# Designing an antibody Fv against UPF0102 protein B0I18_103170

The target is UPF0102 protein B0I18_103170, from Bacteroidota.

Target sequence: MSKHNELGKNGEILACQFLINKGHTIIATNYRSGHREIDIISLDGAILVFSEIKARSGYQFGFPEEAVHYRKQQHLKEAAMAYLEANDSEQPIRFDVIAILIKAGKAAEIVHFEDAFY

Starting Fv, numbered sequentially along each chain: VH: EVQLVESGGGLVQPGGSLRLSCAASGFTFDDYTDNWVRQAPGKGLEWVGEIKSESNNYTTHYAESVKGRFTISRDDSKNSLYLQMNSLKTEDTAVYYCARKSLFTTEDGGISAEEFPWGQGTTVTVSS VL: DIVMTQTPLSLSVTPGQPASISCKSSQSLLPNILNFFFNWVLQKPGQSPQRLIYEGSKRASGVPDRFSGSGSGTDFTLKISRVEAEDVGVYYCMQALVPLTFGQGTKLEIK

Predicted structure:
Amino acid sequence: MSKHNELGKNGEILACQFLINKGHTIIATNYRSGHREIDIISLDGAILVFSEIKARSGYQFGFPEEAVHYRKQQHLKEAAMAYLEANDSEQPIRFDVIAILIKAGKAAEIVHFEDAFY
Amino acid sequence: EVQLVESGGGLVQPGGSLRLSCAASGFTFDDYTDNWVRQAPGKGLEWVGEIKSESNNYTTHYAESVKGRFTISRDDSKNSLYLQMNSLKTEDTAVYYCARKSLFTTEDGGISAEEFPWGQGTTVTVSS
Amino acid sequence: DIVMTQTPLSLSVTPGQPASISCKSSQSLLPNILNFFFNWVLQKPGQSPQRLIYEGSKRASGVPDRFSGSGSGTDFTLKISRVEAEDVGVYYCMQALVPLTFGQGTKLEIK
Repeated sequence: MSKHNELGKNGEILACQFLINKGHTIIATNYRSGHREIDIISLDGAILVFSEIKARSGYQFGFPEEAVHYRKQQHLKEAAMAYLEANDSEQPIRFDVIAILIKAGKAAEIVHFEDAFY
Repeated sequence: EVQLVESGGGLVQPGGSLRLSCAASGFTFDDYTDNWVRQAPGKGLEWVGEIKSESNNYTTHYAESVKGRFTISRDDSKNSLYLQMNSLKTEDTAVYYCARKSLFTTEDGGISAEEFPWGQGTTVTVSS
Repeated sequence: DIVMTQTPLSLSVTPGQPASISCKSSQSLLPNILNFFFNWVLQKPGQSPQRLIYEGSKRASGVPDRFSGSGSGTDFTLKISRVEAEDVGVYYCMQALVPLTFGQGTKLEIK
């Protein structure tokens, strides 16, 4: 498995465990609708949360930023609308970003940006 | 390398109280969840409860069978986990184990669930 | 809660023969994540539980290579290629994704 594929998989595992520890119920990971993807779908109480994972590995300067490129935001919103339609959901929704830095020999650093964009 | 040792078991009458301890030694990874697991005589393993790390506000969860009677606490400065058991019942008779769940980052930049040490157990007998 | 269902619950094996134990989880929505937190545990007579397999298929330190774990989705299997007398005990599957849950246990005996 390439380093890029491994990083994405490890980020998903860390984010799911992090959200579970925060009291979320995980609904799905890697949800696909056509070419659109949602990294994690979860419940935070009554709120349906669509989370984007931003993971980096190494000791390079800079933690992954909260910002999600405008085009990616639109793709995520489109995928979320497809999910809601397919499941006939009327729950309130929220879009989150989970930024992860994995450093060898240290606990992973995780920052959760709730309600990161609309 | 990480070792967990339970203590505080013994014989107690129904309605009594007992406090179990679990001492950890070796490498300490601060973002871990500690668990109590029990095994009644001739029965399988049963989860009792957990306490999460400081970064998760030391949140606790309990099995329904012990909720309201048992309290889990931890003291990170002593690397110790505790189980306060009140209003004990004969069905609480078991060997009690502590177990530490953690995720480590590896030298190659991955993650591992390899470290999950268990203690040797301490016996609690609730009998008239 | 994730319910773990083991089969068989009892197994009697002639020394040197293979053994296989199955564990099925009730949770199907997180197959890749559950596999990472999936374990097999052995409790030998008079001893505390010890892990055999972690992350679905990796052998814990000191576990002989005659033990192998595999699984996908909700179905997990522990295999022992050649059973030895020291392998007697009760085998449990365990998940650690959410608060711990265990299978019912499989008692392995020598015929």

All structures and effects on binding described here are computed by a prediction model, not measured in a laboratory.

## The target helix and the loops around it

What does VH K52L/I111F do to the starting design? It is strongly disfavored by the calculation. VH K52 hydrogen-bonds to target N21, and VH I111 rests against target N10, I13 and L14 on the same helix. Leucine cannot supply that side-chain bond, and phenylalanine may be too bulky, but the variant has no reliable structure to confirm either explanation.

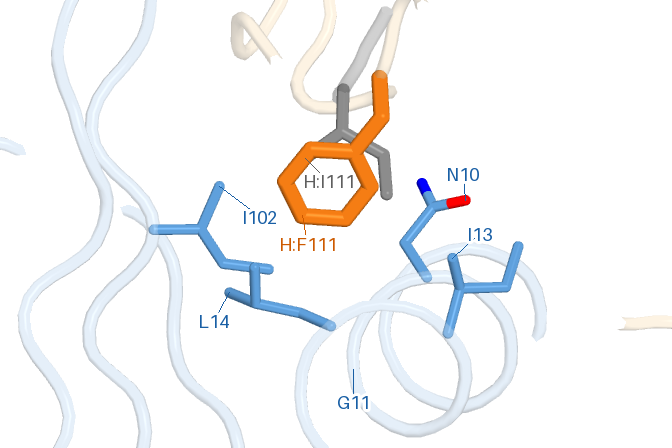
VH I111F, with the old side chain gray, the new one orange, and target N10, G11, I13, L14 and I102 blue. Each close-up shows one of several predicted models, with close polar atoms joined by dashes; a bond that most other predictions lack is treated as absent in the text.

How does VH T106V with VL N32S fare? Predicted binding is improved, making this the current lead. VH 106 still only grazes target A104, while VL S32 now brushes target T29. The gain may be indirect, since VH D108 and G109 acquire hydrogen bonds to the backbones of target A104 and I102, respectively.

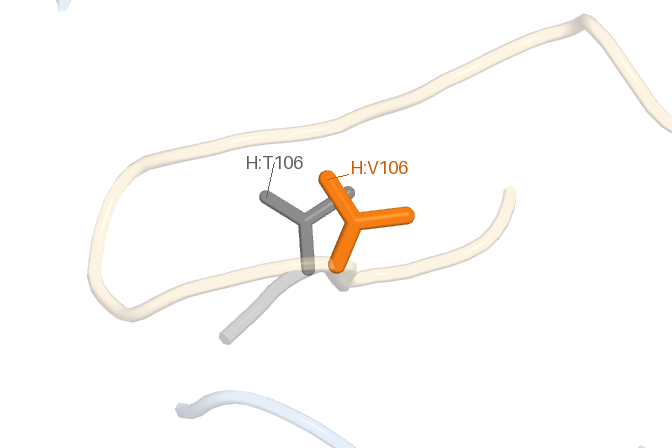
VH T106V, with no target residue near enough to draw.

What follows from VH L103A with VL F37Y? Predicted binding is sharply reduced, and placement becomes uncertain. VH L103 skims the target helix, while VL F37 lies against target I13 and Q17. Lost nonpolar bulk or a buried hydroxyl could be responsible.

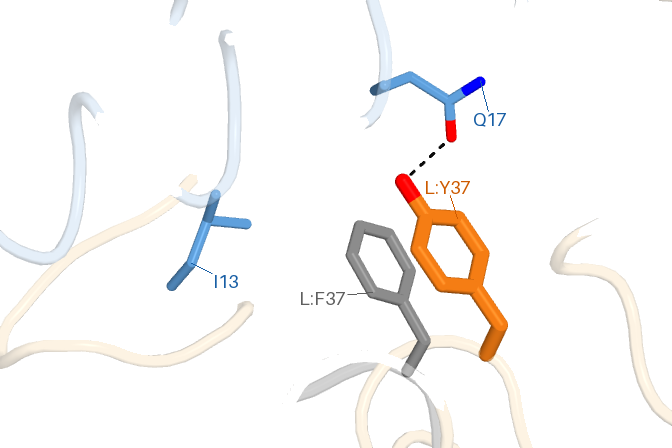
VL F37Y beside target I13 and Q17.

## CDR-H3 and CDR-L1

What is the effect of VH D108P with VL L29H? The pair is predicted to be highly deleterious, with no dependable pose. Proline probably removes the VH D108 bond to target A104 and constrains the loop. Histidine adds polarity near target I27 and A28.

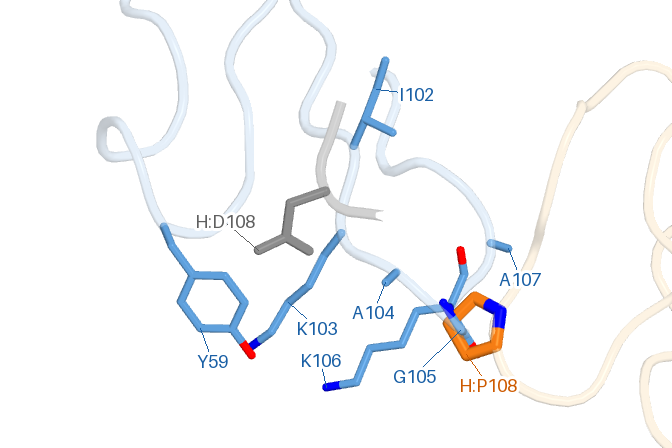
VH D108P overlaid on the lead's pose, near target Y59 and I102 through A107.

How does VH G110R/I111V compare? Predicted binding is essentially unchanged, and the current lead stays. The arginine reaches target E6 and N10. The valine gives up packing with target I13 but makes a backbone hydrogen bond to target N10. VH T105 loses bonds to target K103 and G105, so gains and losses may cancel.

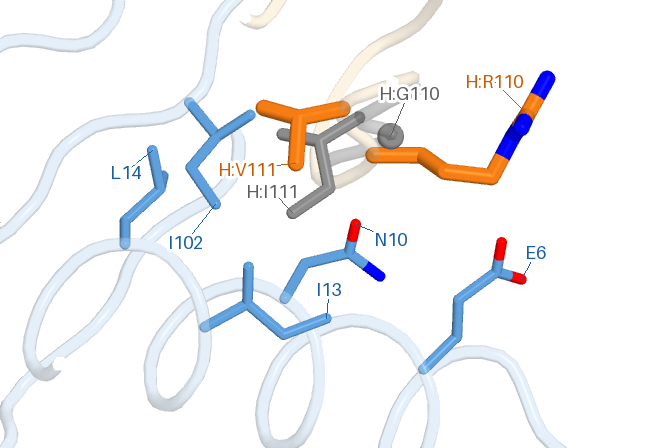
VH G110R/I111V with target E6, N10, I13, L14 and I102.

What about VL L29N/S32N? It is expected to reduce affinity greatly, and no clear binding mode emerges. The replaced residues lightly contact target I27, A28 and T29. The variant both restores the original VL N32 and makes a hydrophobic position polar, so the cost cannot be assigned to either alone.

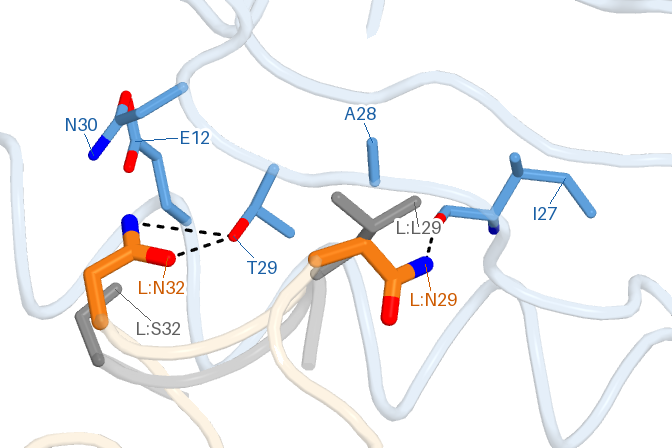
VL L29N/S32N near target E12 and I27 through N30.

Where does VH V106L with VL A96L stand? The calculation strongly disfavors it. VH 106 still grazes target A104, but VL 96 loses its faint contact with target Q17. The Fv shifts, perhaps to accommodate the larger side chains, and the bonds from VH D108 and G109 to target A104 and I102 disappear.

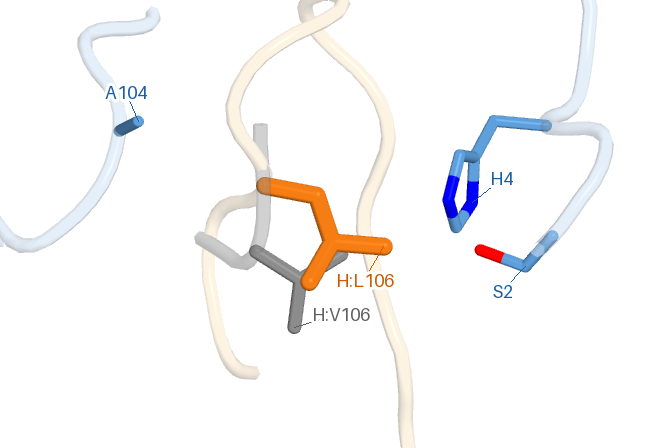
VH V106L with target S2, H4 and A104.

What happens with VL L29N/F38L? Predicted binding is greatly reduced, leaving no trustworthy pose. VL L29 again turns polar beside target I27 and A28. VL F38 has no persistent target contact, so any effect there may come through the Fv's own structure.

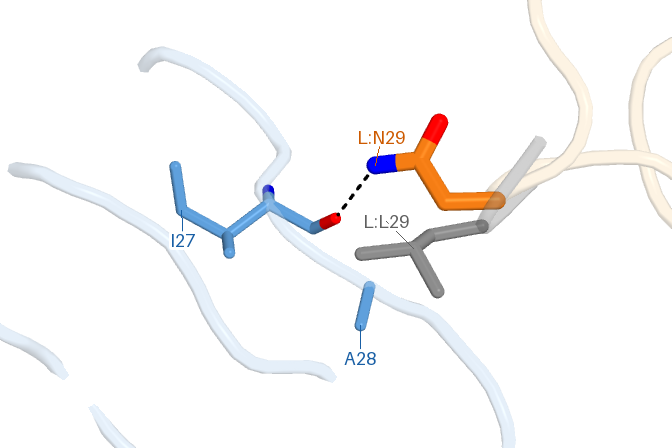
VL L29N beside target I27 and A28.

How is VH G109Y with VL F36W judged? It is predicted to be severely deleterious, and the complex is poorly defined. The VH G109 backbone bonds to target N10 and I102, a close approach that may require glycine. Tryptophan could also crowd target I13, where VL F36 sits.

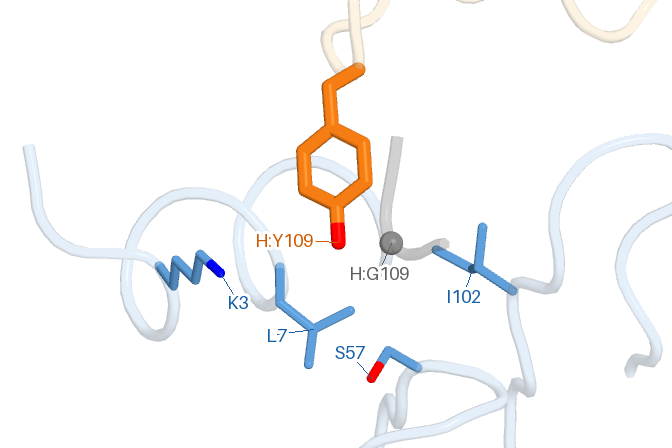
VH G109Y overlaid on the lead's pose, near target K3, L7, S57 and I102.

## Around target I20, T29 and A104

What does VL P31S/V98Q bring? It is expected to enhance affinity and becomes the current lead. VL Q98 lies against target I20, which valine only brushed. VL S31 edges up to target T29, and VL S32 now hydrogen-bonds to it. A longer side chain at 98 and a freer backbone at 31 may both help, despite lost contacts from VH F29 to target A107 and VH T105 to target G105.

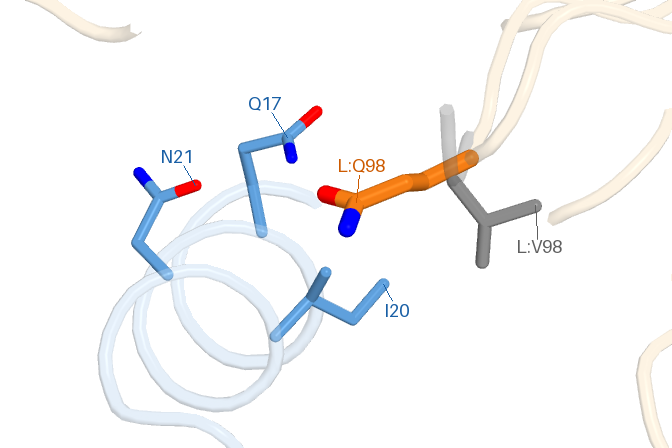
VL V98Q with target Q17, I20 and N21.

And VH E114G with VL L29N? This variant is heavily disfavored by the calculation and cannot be placed reliably. In the current lead, VL L29 meets target A28 and pairs its backbone with target T29. VH E114 has no lasting target contact. Similar results with different partners cast suspicion on VL L29N without isolating it.

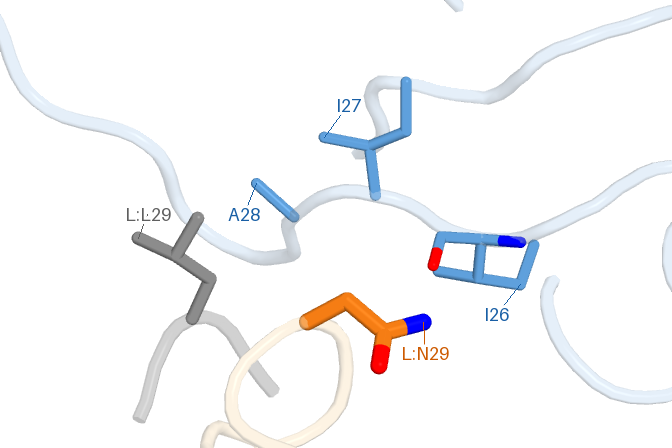
VL L29N overlaid on the lead's pose, near target I26, I27 and A28.

What comes of VH D108S with VL S32V? Predicted binding is reduced. VH 108 loses its bond to target A104, and VH G109 its bond to target I102. Valine lacks the hydroxyl of VL S32, and the bond to target T29 goes too. These polar losses plausibly explain the decline.

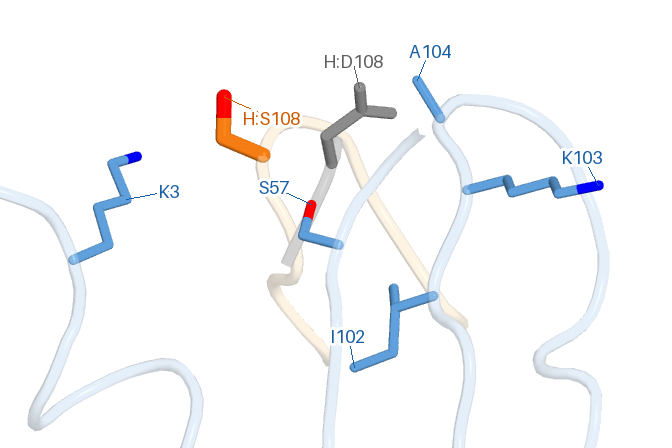
VH D108S with target K3, S57, I102, K103 and A104.

How does VH D108G/G109K perform? A large reduction in affinity is expected. The bonds from these positions to target A104, N10 and I102 vanish, and the Fv repositions. VH F104 gains contacts with the target helix, but VH K101 loses its bond to target Q17 and VH T105 its hold on target I102 and K106. The original pair may help orient the whole loop.

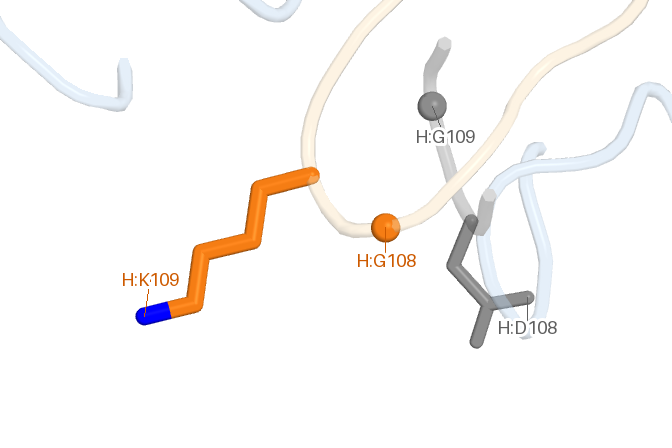
VH D108G/G109K, with the old binder overlaid on the new pose and no target residue near enough to draw.

## The target helix and its adjoining strand

What results from VL F36M/L97Q? The calculation disfavors it by a wide margin and finds no convincing pose. VL F36 and L97 cover target I13 and I20, respectively. Flexible methionine and polar glutamine may match these isoleucines less well, even though glutamine is accepted at VL 98.

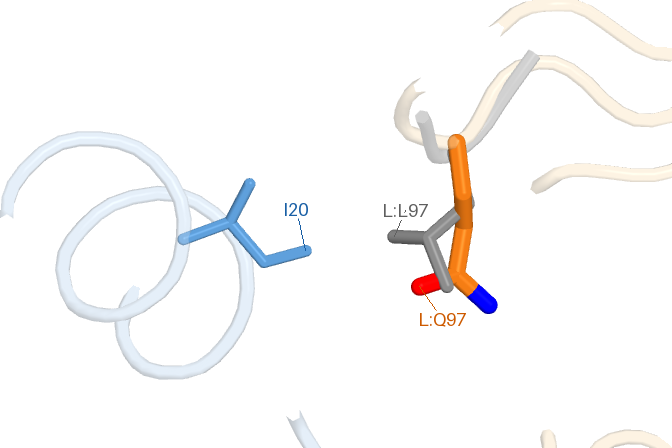
VL L97Q overlaid on the lead's pose, beside target I20.

What does VH G110T with VL S31R do? It is predicted to be strongly deleterious, with uncertain placement. VH G110 only skims target N10 and I102, as VL S31 does target T29, so contacts explain little. Arginine was tolerated at VH 110 earlier, suggesting that threonine's branching or the bulk and charge at VL 31 matter here.

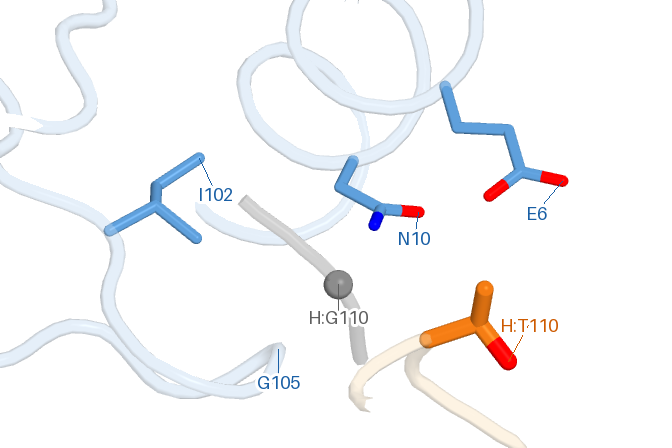
VH G110T with target E6, N10, I102 and G105.

How does VH N56R with VL F36V turn out? Predicted binding is much reduced, and the pose is unreliable. Arginine may fit poorly where VH N56 meets target N21, while valine may be too short to cover target I13 as VL F36 does.

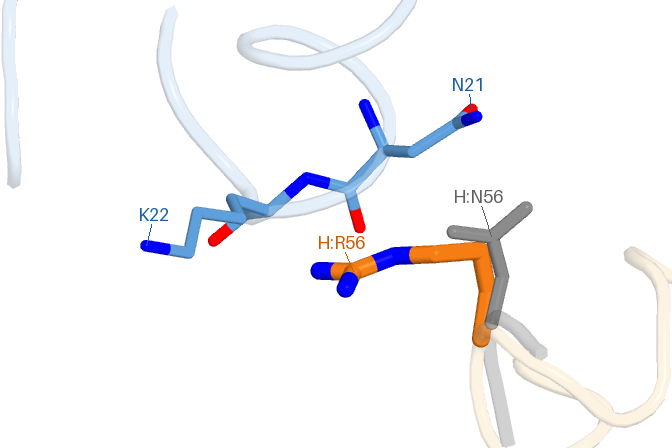
VH N56R overlaid on the lead's pose, near target N21 and K22.

What is predicted for VL L29I/I33T? It is strongly disfavored. VL I29 lies against target I27 and A28 but lacks the backbone bond to target T29. The smaller, polar threonine loses the packing of VL I33 against target I13, C16 and T29. New interactions elsewhere, including a VH D108 salt bridge to target K3, apparently cannot offset this and the lost CDR-H3 bonds to target A104 and I102.

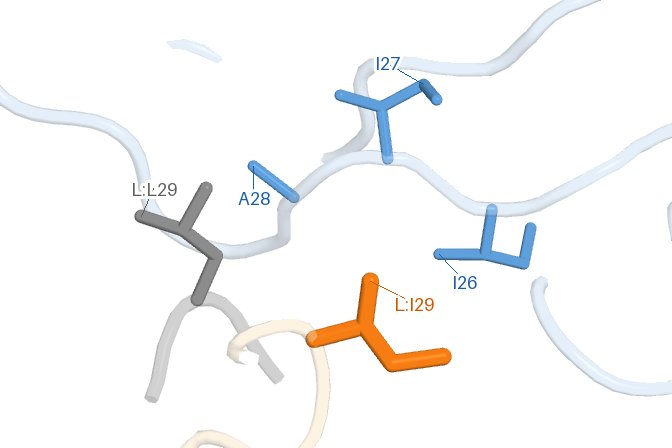
VL L29I with target I26, I27 and A28.

## The whole interface

The best design carries VH T106V and VL P31S/N32S/V98Q. Its predicted binding is greatly improved over the start, and its interface is modelled with confidence.

Final sequence: VH: EVQLVESGGGLVQPGGSLRLSCAASGFTFDDYTDNWVRQAPGKGLEWVGEIKSESNNYTTHYAESVKGRFTISRDDSKNSLYLQMNSLKTEDTAVYYCARKSLFTVEDGGISAEEFPWGQGTTVTVSS VL: DIVMTQTPLSLSVTPGQPASISCKSSQSLLSSILNFFFNWVLQKPGQSPQRLIYEGSKRASGVPDRFSGSGSGTDFTLKISRVEAEDVGVYYCMQALQPLTFGQGTKLEIK

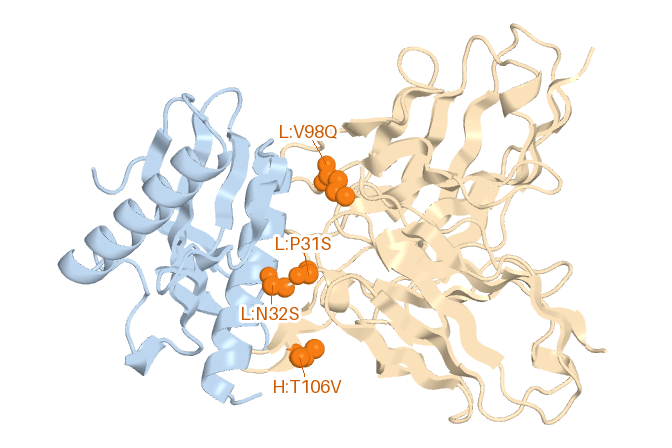
The final complex, with the target pale blue, the binder pale orange and side chains that differ from the start as orange spheres.

Along the target helix, the predictions favor hydrophobic cover: VH I111 and VL I33, F36 and F37 around target I13, and VL L97 at target I20, joined by the long side chain of VL Q98. VH K101 and K52 donate hydrogen bonds to target Q17 and N21, respectively.

On the adjoining strand, they favor leucines at VL 29 and 30 near target A28, and a small hydroxyl-bearing residue at VL 32 for target T29. In CDR-H3, they favor VH T105, D108 and G109, which bond to the backbones of target K106, A104 and I102.

The predictions argue against polar replacements at VL 29, 33 or 97, exchanging VL F36 or F37, and replacing VH D108 or G109. Because every variant pairs mutations, these single-position preferences remain inferences.